# Nanobody designs against a Cyclobacteriaceae response regulator

The target is a response regulator from Cyclobacteriaceae, possibly a single domain of it: MLAFDSIVLIDDDPINNLINKRLLNRLNLCNEIAEFLEAENALKEIKRLDSDKRLLIFLDINMPIMNGWDFLKKYEQICSHRDDIILMLSSSIDYQDRKKSRMFKPVKGFIEKPLTNQKLFEILPEYVKNE

The starting nanobody, numbered sequentially rather than by an antibody scheme: QVQLVESGGGLVQAGGSLRLSCAASGYTSSIALAGWFRQAPGKEREGVAAMNIDDGYILYADSVKGRFTISRDKGKNTVYLQMDSLKPEDTATYYCAALIRVSRRSRRFQWGQGTQVTVSS

Computed backbone of the complex, before any changes:
Amino acid sequence: MLAFDSIVLIDDDPINNLINKRLLNRLNLCNEIAEFLEAENALKEIKRLDSDKRLLIFLDINMPIMNGWDFLKKYEQICSHRDDIILMLSSSIDYQDRKKSRMFKPVKGFIEKPLTNQKLFEILPEYVKNE
Amino acid sequence: QVQLVESGGGLVQAGGSLRLSCAASGYTSSIALAGWFRQAPGKEREGVAAMNIDDGYILYADSVKGRFTISRDKGKNTVYLQMDSLKPEDTATYYCAALIRVSRRSRRFQWGQGTQVTVSS
């Protein structure tokens, strides 16, 4: 299985985006990591991309105006043709949120913040499989 | 195409040491990340250590920090895992893995066949 063409970080805290970008760059997973502070701007950019460009999306739940759940609803409406992987980021373990996230087909994981090397090592084999 | 072959596994007593080797062949200039994963019976495969081939950055799982050391011999296209102070819980099949550049943007993982490490109490 091919890995990803780009990584997309969606978090209203620019410090979180910077930290996560540096962590992901150290794994050398792809050449491009895009950061968005607003879910709506991320959605507009993803909509413009070629559908054969595969994205790994890290999506924060709690954001102003358009939160992570709002993003997912819109993503299903306008990006359903895409073959992206979405990983939800949450500041706390919440069973109801974890259960809710599984209702969205592109969501393949639910990760408690902060994102760490160990958490990435735990999820990597699940999302990057040998063909 | 890249091929990965692990060696160096075996049986060792707790507190002992082993050194695993992962020899890469084929189009090895395409390797972006190389590392080690392990899988114990009945458990999910987990990351152990990795090296970014471009800049030499090294990453370890918390459970092995201070005990395991990843290194490489650039001339032999070989990545090593030195495992010291081994514990019974380190018993697993250890897999070498490499992230391979398949295009300017796309990468995929290539896995070795695995080598068994068994640590007796």
């Amino acid at each position: 299985m091919l890995a990803f063409d780009s990584i997309v970080l969606i978090d209203d805290d620019p410090i979180n985006n910077l930290i996560n970008k540096r962590l992901l760059n150290r794994l050398n997973l792809c050449n491009e990591i895009a950061e968005f502070l607003e879910a709506e701007n991320a959605l507009k950019e993803i909509k413009r991309l070629d559908s054969d460009k595969r994205l790994l999306i890290f999506l924060d739940i709690n954001m102003p105006i358009m939160n992570g759940w709002d993003f997912l609803k819109k993503y299903e409406q306008i990006c359903s043709h895409r073959d992206d992987i979405i990983l939800m980021l949450s500041s706390s373990i919440d069973y109801q949120d974890r259960k809710k996230s599984r209702m969205f087909k592109p969501v393949k994981g639910f990760i408690e913040k902060p994102l760490t090397n160990q958490k990435l090592f735990e999820i990597l084999p699940e999302y990057v499989k040998n063909e | 195409q890249v091929q990965l072959v692990e060696s160096g596994g075996g049986l060792v007593q707790a507190g002992g040491s082993l050194r695993l080797s992962c020899a890469a062949s084929g189009y090895t200039s395409s390797i972006a990340l190389a590392g080690w994963f392990r899988q114990a019976p009945g458990k999910e495969r987990e990351g152990v250590a990795a090296m970014n081939i471009d800049d030499g950055y090294i990453l370890y799982a918390d459970s092995v920090k201070g005990r395991f050391t990843i290194s490489r011999d650039k001339g032999k296209n070989t990545v090593y895992l030195q495992m010291d102070s081994l514990k019974p819980e380190d018993t697993a099949t250890y897999y070498c893995a490499a992230l391979i550049r398949v295009s300017r943007r796309s990468r995929r993982f290539q896995w070795g066949q695995g080598t068994q490490v068994t640590v007796s109490s």

Every structure and outcome here reflects a computational prediction of the interface, with nothing measured at the bench.

## Design 1: Y57E

Y57E is expected to reduce affinity sharply. In the parent, the ring of Tyr57 in CDR2 lies against the target's Arg26, whereas the variant cannot be placed reliably. Glutamate might seem a natural partner for arginine, but this position probably needs a broad aromatic surface more than a complementary charge.

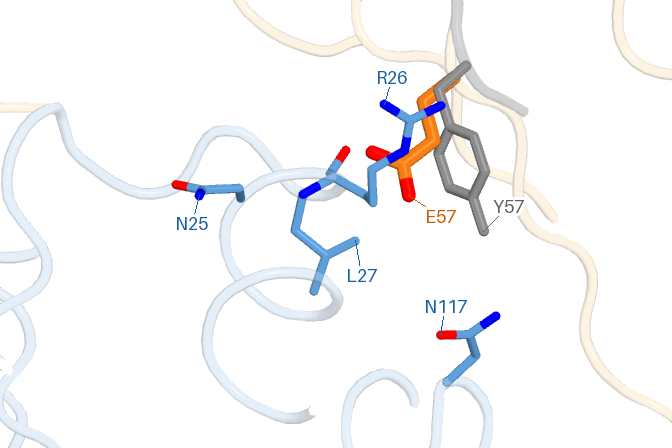
Y57E laid onto the parent's pose near target Arg26, Leu27 and Asn117, with the old side chain gray, the new one orange and target residues blue. Each close-up shows one of several predicted models, with close polar atoms joined by dashes; the discussion ignores those that don't recur across predictions.

## Design 2: F109Y

F109Y gives a poorer predicted binder. Phe109 in CDR3 rests on the target's Val128, and with tyrosine the binding mode becomes uncertain. The only addition is a hydroxyl, which may be costly to bury against a nonpolar surface. We keep phenylalanine.

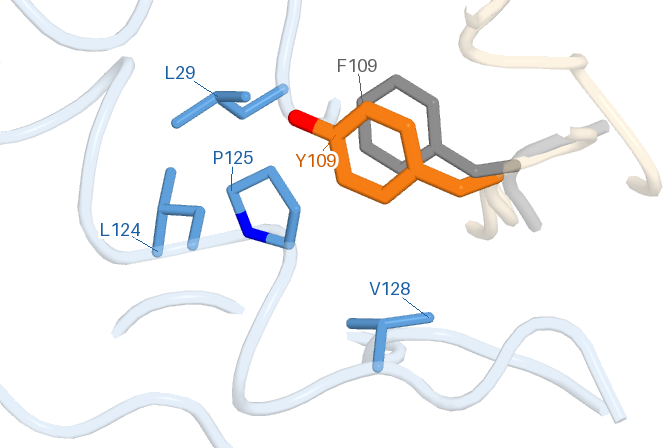
F109Y with target Leu29, Leu124, Pro125 and Val128.

## Design 3: L99I

With L99I, predicted affinity rises substantially. Both side chains at this CDR3 position contact the target's Leu29, so the differences lie elsewhere. Binder Tyr57 gains a hydrogen bond to target Arg26, and binder Val102 reaches target Met1. The binder's Arg105 gives up its salt bridge with target Glu32, and its like-charge encounter with target Lys53 becomes a packing contact.

Isoleucine branches closer to the backbone, which plausibly seats the loop differently. This design becomes the parent.

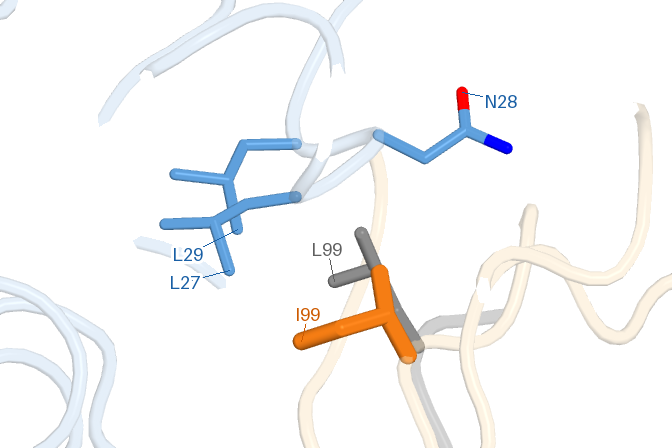
L99I beside target Leu27, Asn28 and Leu29.

## Design 4: N52K

N52K is a far poorer predicted binder than the new parent. Asn52 in CDR2 hydrogen-bonds to the backbone of target Arg26 and to target Asn28, against which it also nestles. Lysine leaves no dependable model of the complex, probably because a long, charged chain cannot reproduce the close geometry of a short amide.

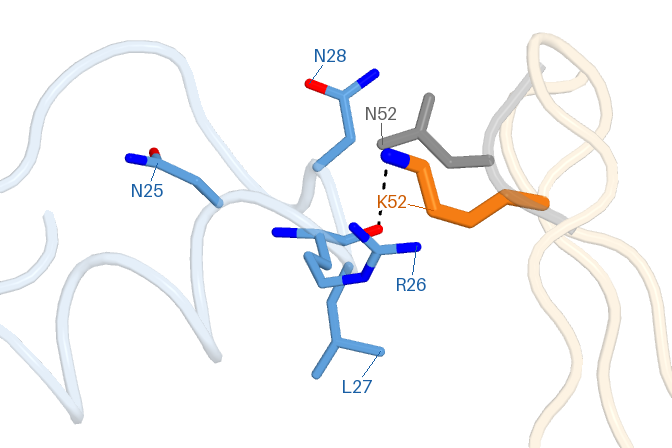
N52K next to target Asn25, Arg26, Leu27 and Asn28.

## Design 5: R108Y

A large drop in affinity is expected from R108Y. Tyrosine still touches the target's Met1, as Arg108 does, but its CDR3 neighbors suffer. Val102 loses target Met1, Arg105 loses target Lys53, and Arg107 loses its main-chain hydrogen bond with target Leu2. The ring appears to preserve the local contact at the expense of the loop's fit.

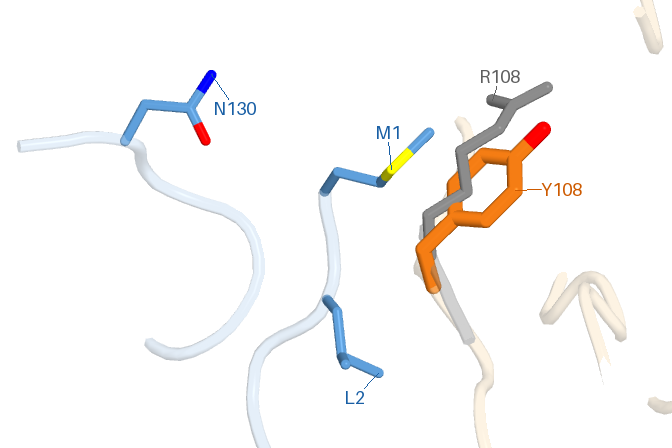
R108Y with target Met1, Leu2 and Asn130.

## Design 6: I58T

I58T is expected to reduce affinity considerably. Neither residue at this CDR2 position makes lasting contact with the target. Even so, neighboring Tyr57 loses its hydrogen bond to target Arg26, while binder Val102 and Arg105 slip off target Met1 and Asp5, respectively. Ile58 may support the nanobody's own structure, though the contacts do not establish that.

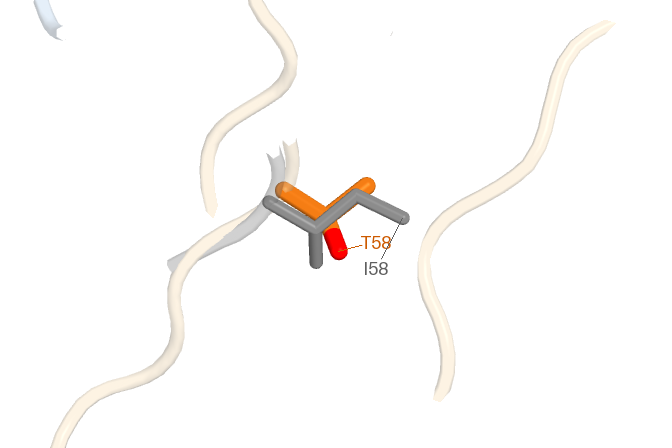
I58T, with no target residue near enough to draw.

## Design 7: R101K

R101K makes a much poorer predicted binder, despite conserving the charge. Both arginine and lysine at this CDR3 position only graze the target's Asn28.

Elsewhere the interface shifts. Binder Asp55 gains a salt bridge with target Arg26, binder Arg45 meets target Pro125, and binder Tyr57 moves its hydrogen bond from target Arg26 to Asn117. Meanwhile, the binder's Val102 and Arg105 lose target Met1 and Asp5. The gains evidently do not compensate.

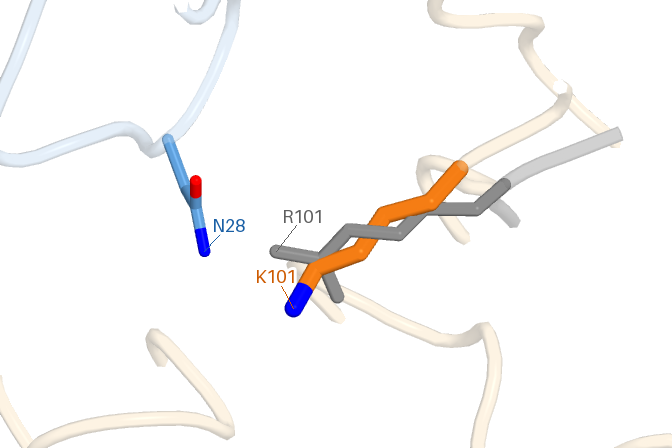
R101K near target Asn28.

## Design 8: R101S

R101S also lowers predicted affinity steeply. Serine gives up even the faint touch on target Asn28. Binder Tyr57 gains a hydrogen bond to target Asn117, but the binder's Asp62 loses its backbone bond to target Gln118, and its Val102 and Arg105 leave target Met1 and Lys53.

Since both replacements loosen CDR3 contacts, the guanidinium of Arg101 may help organize the loop. Its direct contact explains little.

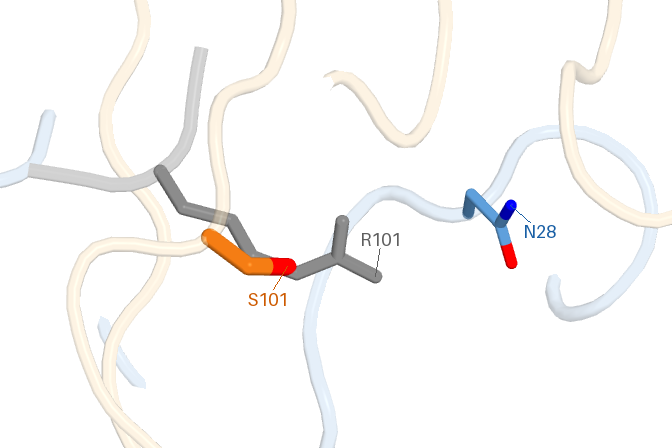
R101S near target Asn28.

## Design 9: R107W

R107W is expected to reduce affinity drastically. Arg107 is the hub of CDR3: it pairs backbone to backbone with target Leu2, lies against Leu2, Leu29 and Cys30, and hydrogen-bonds to Asn31 and to Asn28, including that residue's backbone.

With tryptophan, no convincing arrangement emerges. A rigid indole presumably cannot replace a flexible aliphatic stem tipped with hydrogen-bond donors.

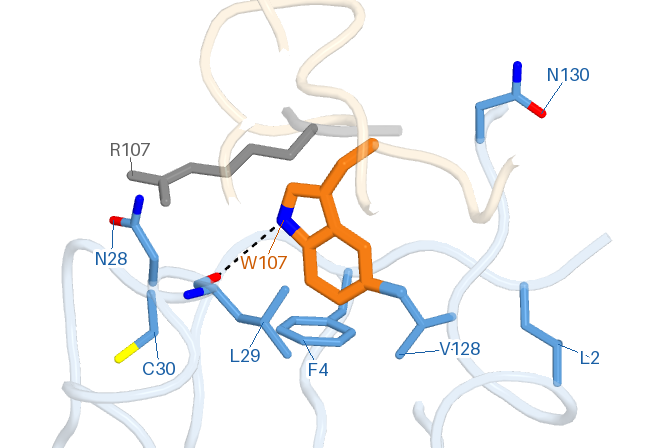
R107W among target Leu2, Phe4, Asn28, Leu29, Cys30 and Val128.

## Design 10: D54R

D54R yields a much poorer predicted binder. Asp54 in CDR2 hydrogen-bonds to the target's Asn28, and with arginine the docking becomes unreliable. The change replaces a short acceptor with a long donor and reverses the charge, and either could be responsible.

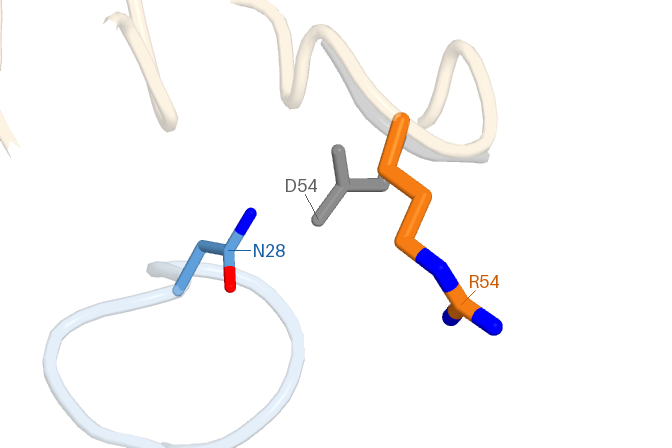
D54R laid onto the parent's pose beside target Asn28.

## Design 11: S106K

S106K is expected to enhance affinity. Ser106 in CDR3 hydrogen-bonds to the target's Asp5, whereas lysine lies along that residue and forms a salt bridge with it. Binder Phe109 also picks up target Leu124.

The new charge sits near the target's Arg54, but the ion pair and added packing seem to outweigh any repulsion. The parent now carries L99I+S106K.

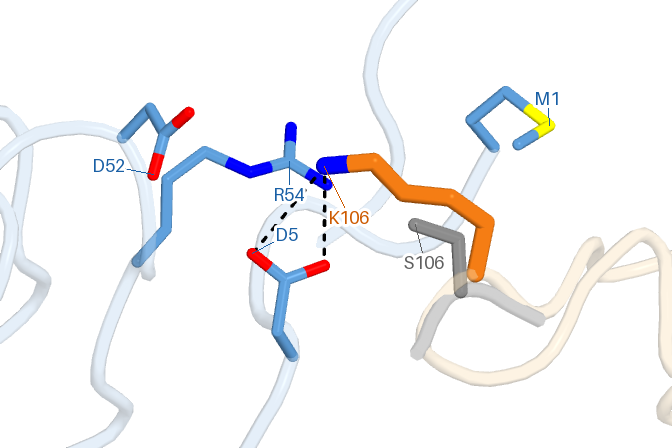
S106K with target Met1, Asp5, Asp52 and Arg54.

## Design 12: N52A

Predicted affinity falls a long way with N52A. Alanine removes the amide that bonds to target Asn28 and the Arg26 backbone, and the binder no longer settles into a clear position. Because a small residue fares badly too, crowding alone cannot be the trouble at this site, and the hydrogen bonds themselves probably matter.

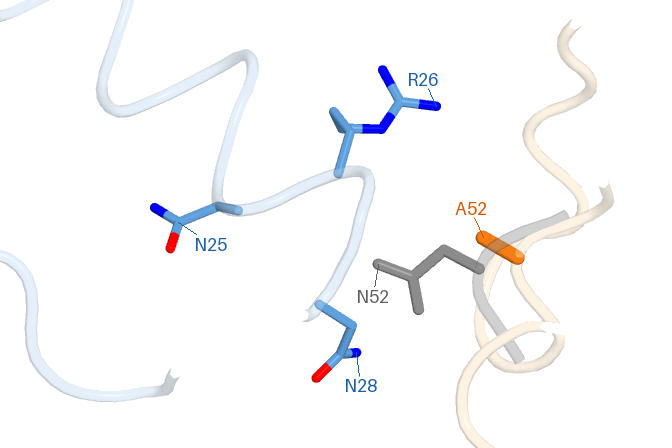
N52A beside target Asn25, Arg26 and Asn28.

## Design 13: L33V

L33V is a far poorer predicted binder. Leu33 in CDR1 reaches the target's Leu27 and Phe121, while the shorter valine only brushes Leu27 and Asn28. Binder Ala32 and Asn52 also lose their hydrogen bonds to target Asn28, and Asn52 its packing there. Leucine's reach likely both fills the hydrophobic patch and steadies the adjoining polar network.

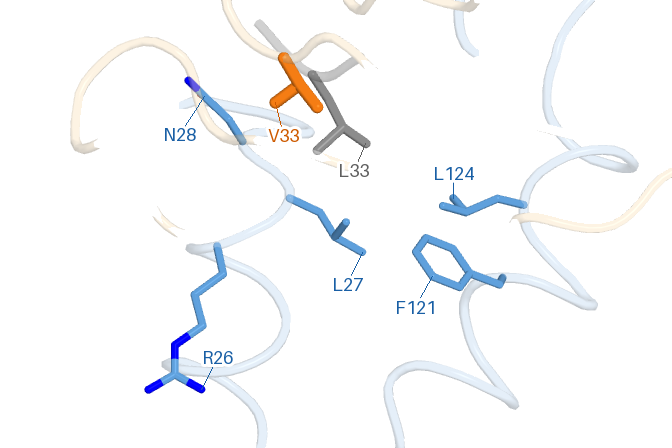
L33V with target Leu27, Asn28, Phe121 and Leu124.

## Design 14: N52E

N52E is expected to reduce affinity greatly. The nanobody docks differently, with Glu52 forming a salt bridge to the target's Arg22 in place of the asparagine's bonds to target Arg26 and Asn28. That ion pair belongs to another, less favorable binding mode. Lysine, alanine and glutamate together suggest a requirement for a short, neutral amide here.

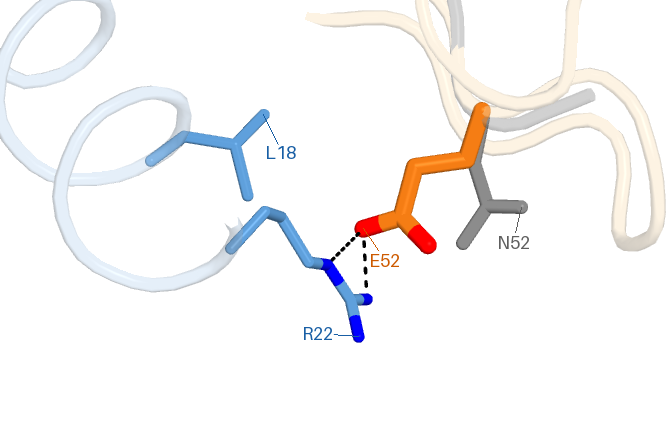
N52E near target Leu18 and Arg22, with the old binder laid onto the new pose.

## Design 15: R104S

R104S leaves predicted affinity essentially unchanged. This CDR3 residue hydrogen-bonds to the target's Asn31 through its backbone, which serine does just as well, so the side chain appears dispensable. With no clear gain, the parent keeps Arg104.

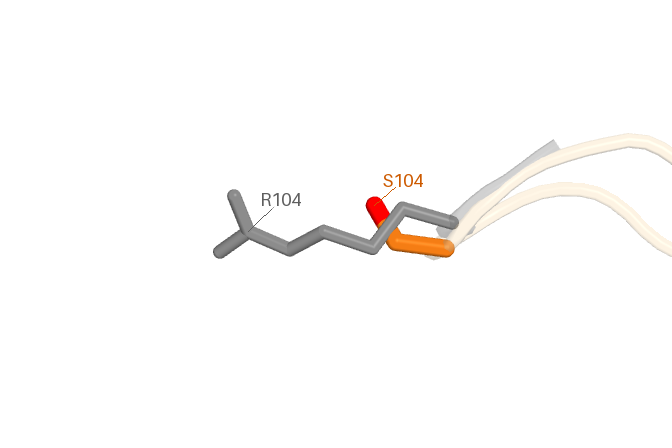
R104S, with no target residue close enough to be shown.

## Design 16: Y57W

Y57W produces a better predicted binder. In this parent, Tyr57 rests on target Arg26 and hydrogen-bonds to target Asn117. Tryptophan gives up that bond but spreads across Arg26, Leu27 and Asn117. In the binder's framework, Gly47 gains backbone hydrogen bonds to target Gln118 and Glu122, while Asp62 loses its own to Gln118.

Alongside the glutamate result, this suggests that aromatic area is what counts at position 57. The change is kept.

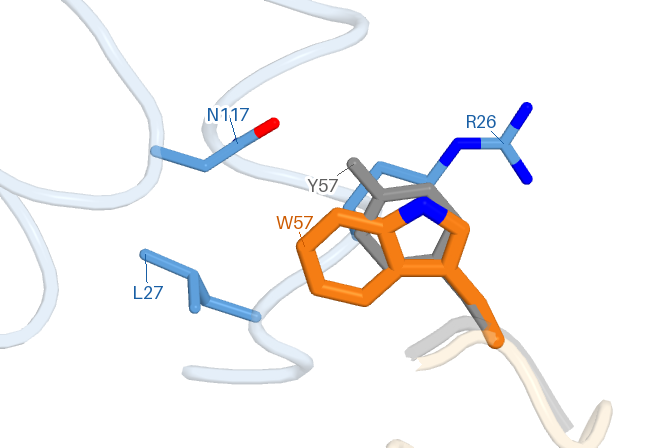
Y57W against target Arg26, Leu27 and Asn117.

## Y57W+L99I+S106K and what the target wants

The best design combines Y57W+L99I+S106K and is a much better predicted binder than the starting nanobody, with a confidently modelled interface.

Its sequence is: QVQLVESGGGLVQAGGSLRLSCAASGYTSSIALAGWFRQAPGKEREGVAAMNIDDGWILYADSVKGRFTISRDKGKNTVYLQMDSLKPEDTATYYCAAIIRVSRRKRRFQWGQGTQVTVSS

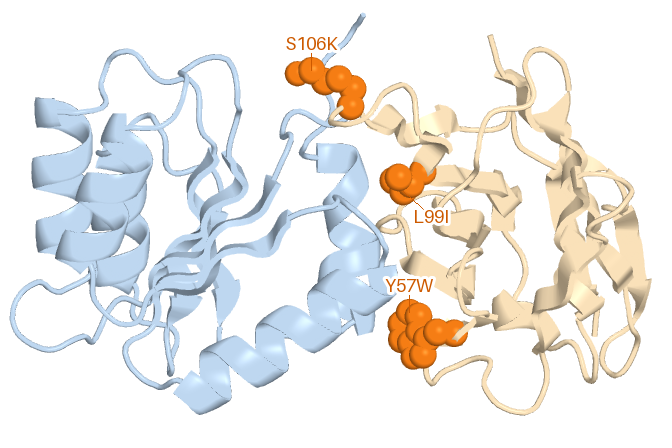
The final complex, with the target pale blue, the binder pale orange and the side chains of Y57W+L99I+S106K as orange spheres.

The predictions favor a precise polar fit around the target's Asn28. The binder supplies it with a short amide at 52, a short acid at 54, arginine at 107 and the backbone of Ala32.

Beside this, the target's Leu27, Phe121, Leu124, Pro125 and Val128 call for nonpolar partners. The models prefer leucine at binder position 33 and phenylalanine at 109, with framework Phe37 and Trp111 adding cover. A large aromatic at 57 suits the target's surface from Arg26 to Asn117.

Near the target's N-terminus, the favored CDR3 has isoleucine at 99, ending up against target Leu2, and lysine at 106, paired with target Asp5. Binder Arg101, Arg108 and Ile58 are worth keeping despite little or no direct contact, while position 104 tolerates serine.

The predictions argue against new charges at binder positions 52, 54 and 57, against the aromatic replacements tried at 107 and 108, and against shortening Leu33 or adding a hydroxyl to Phe109. A new salt bridge appears to help only when the surrounding fit survives.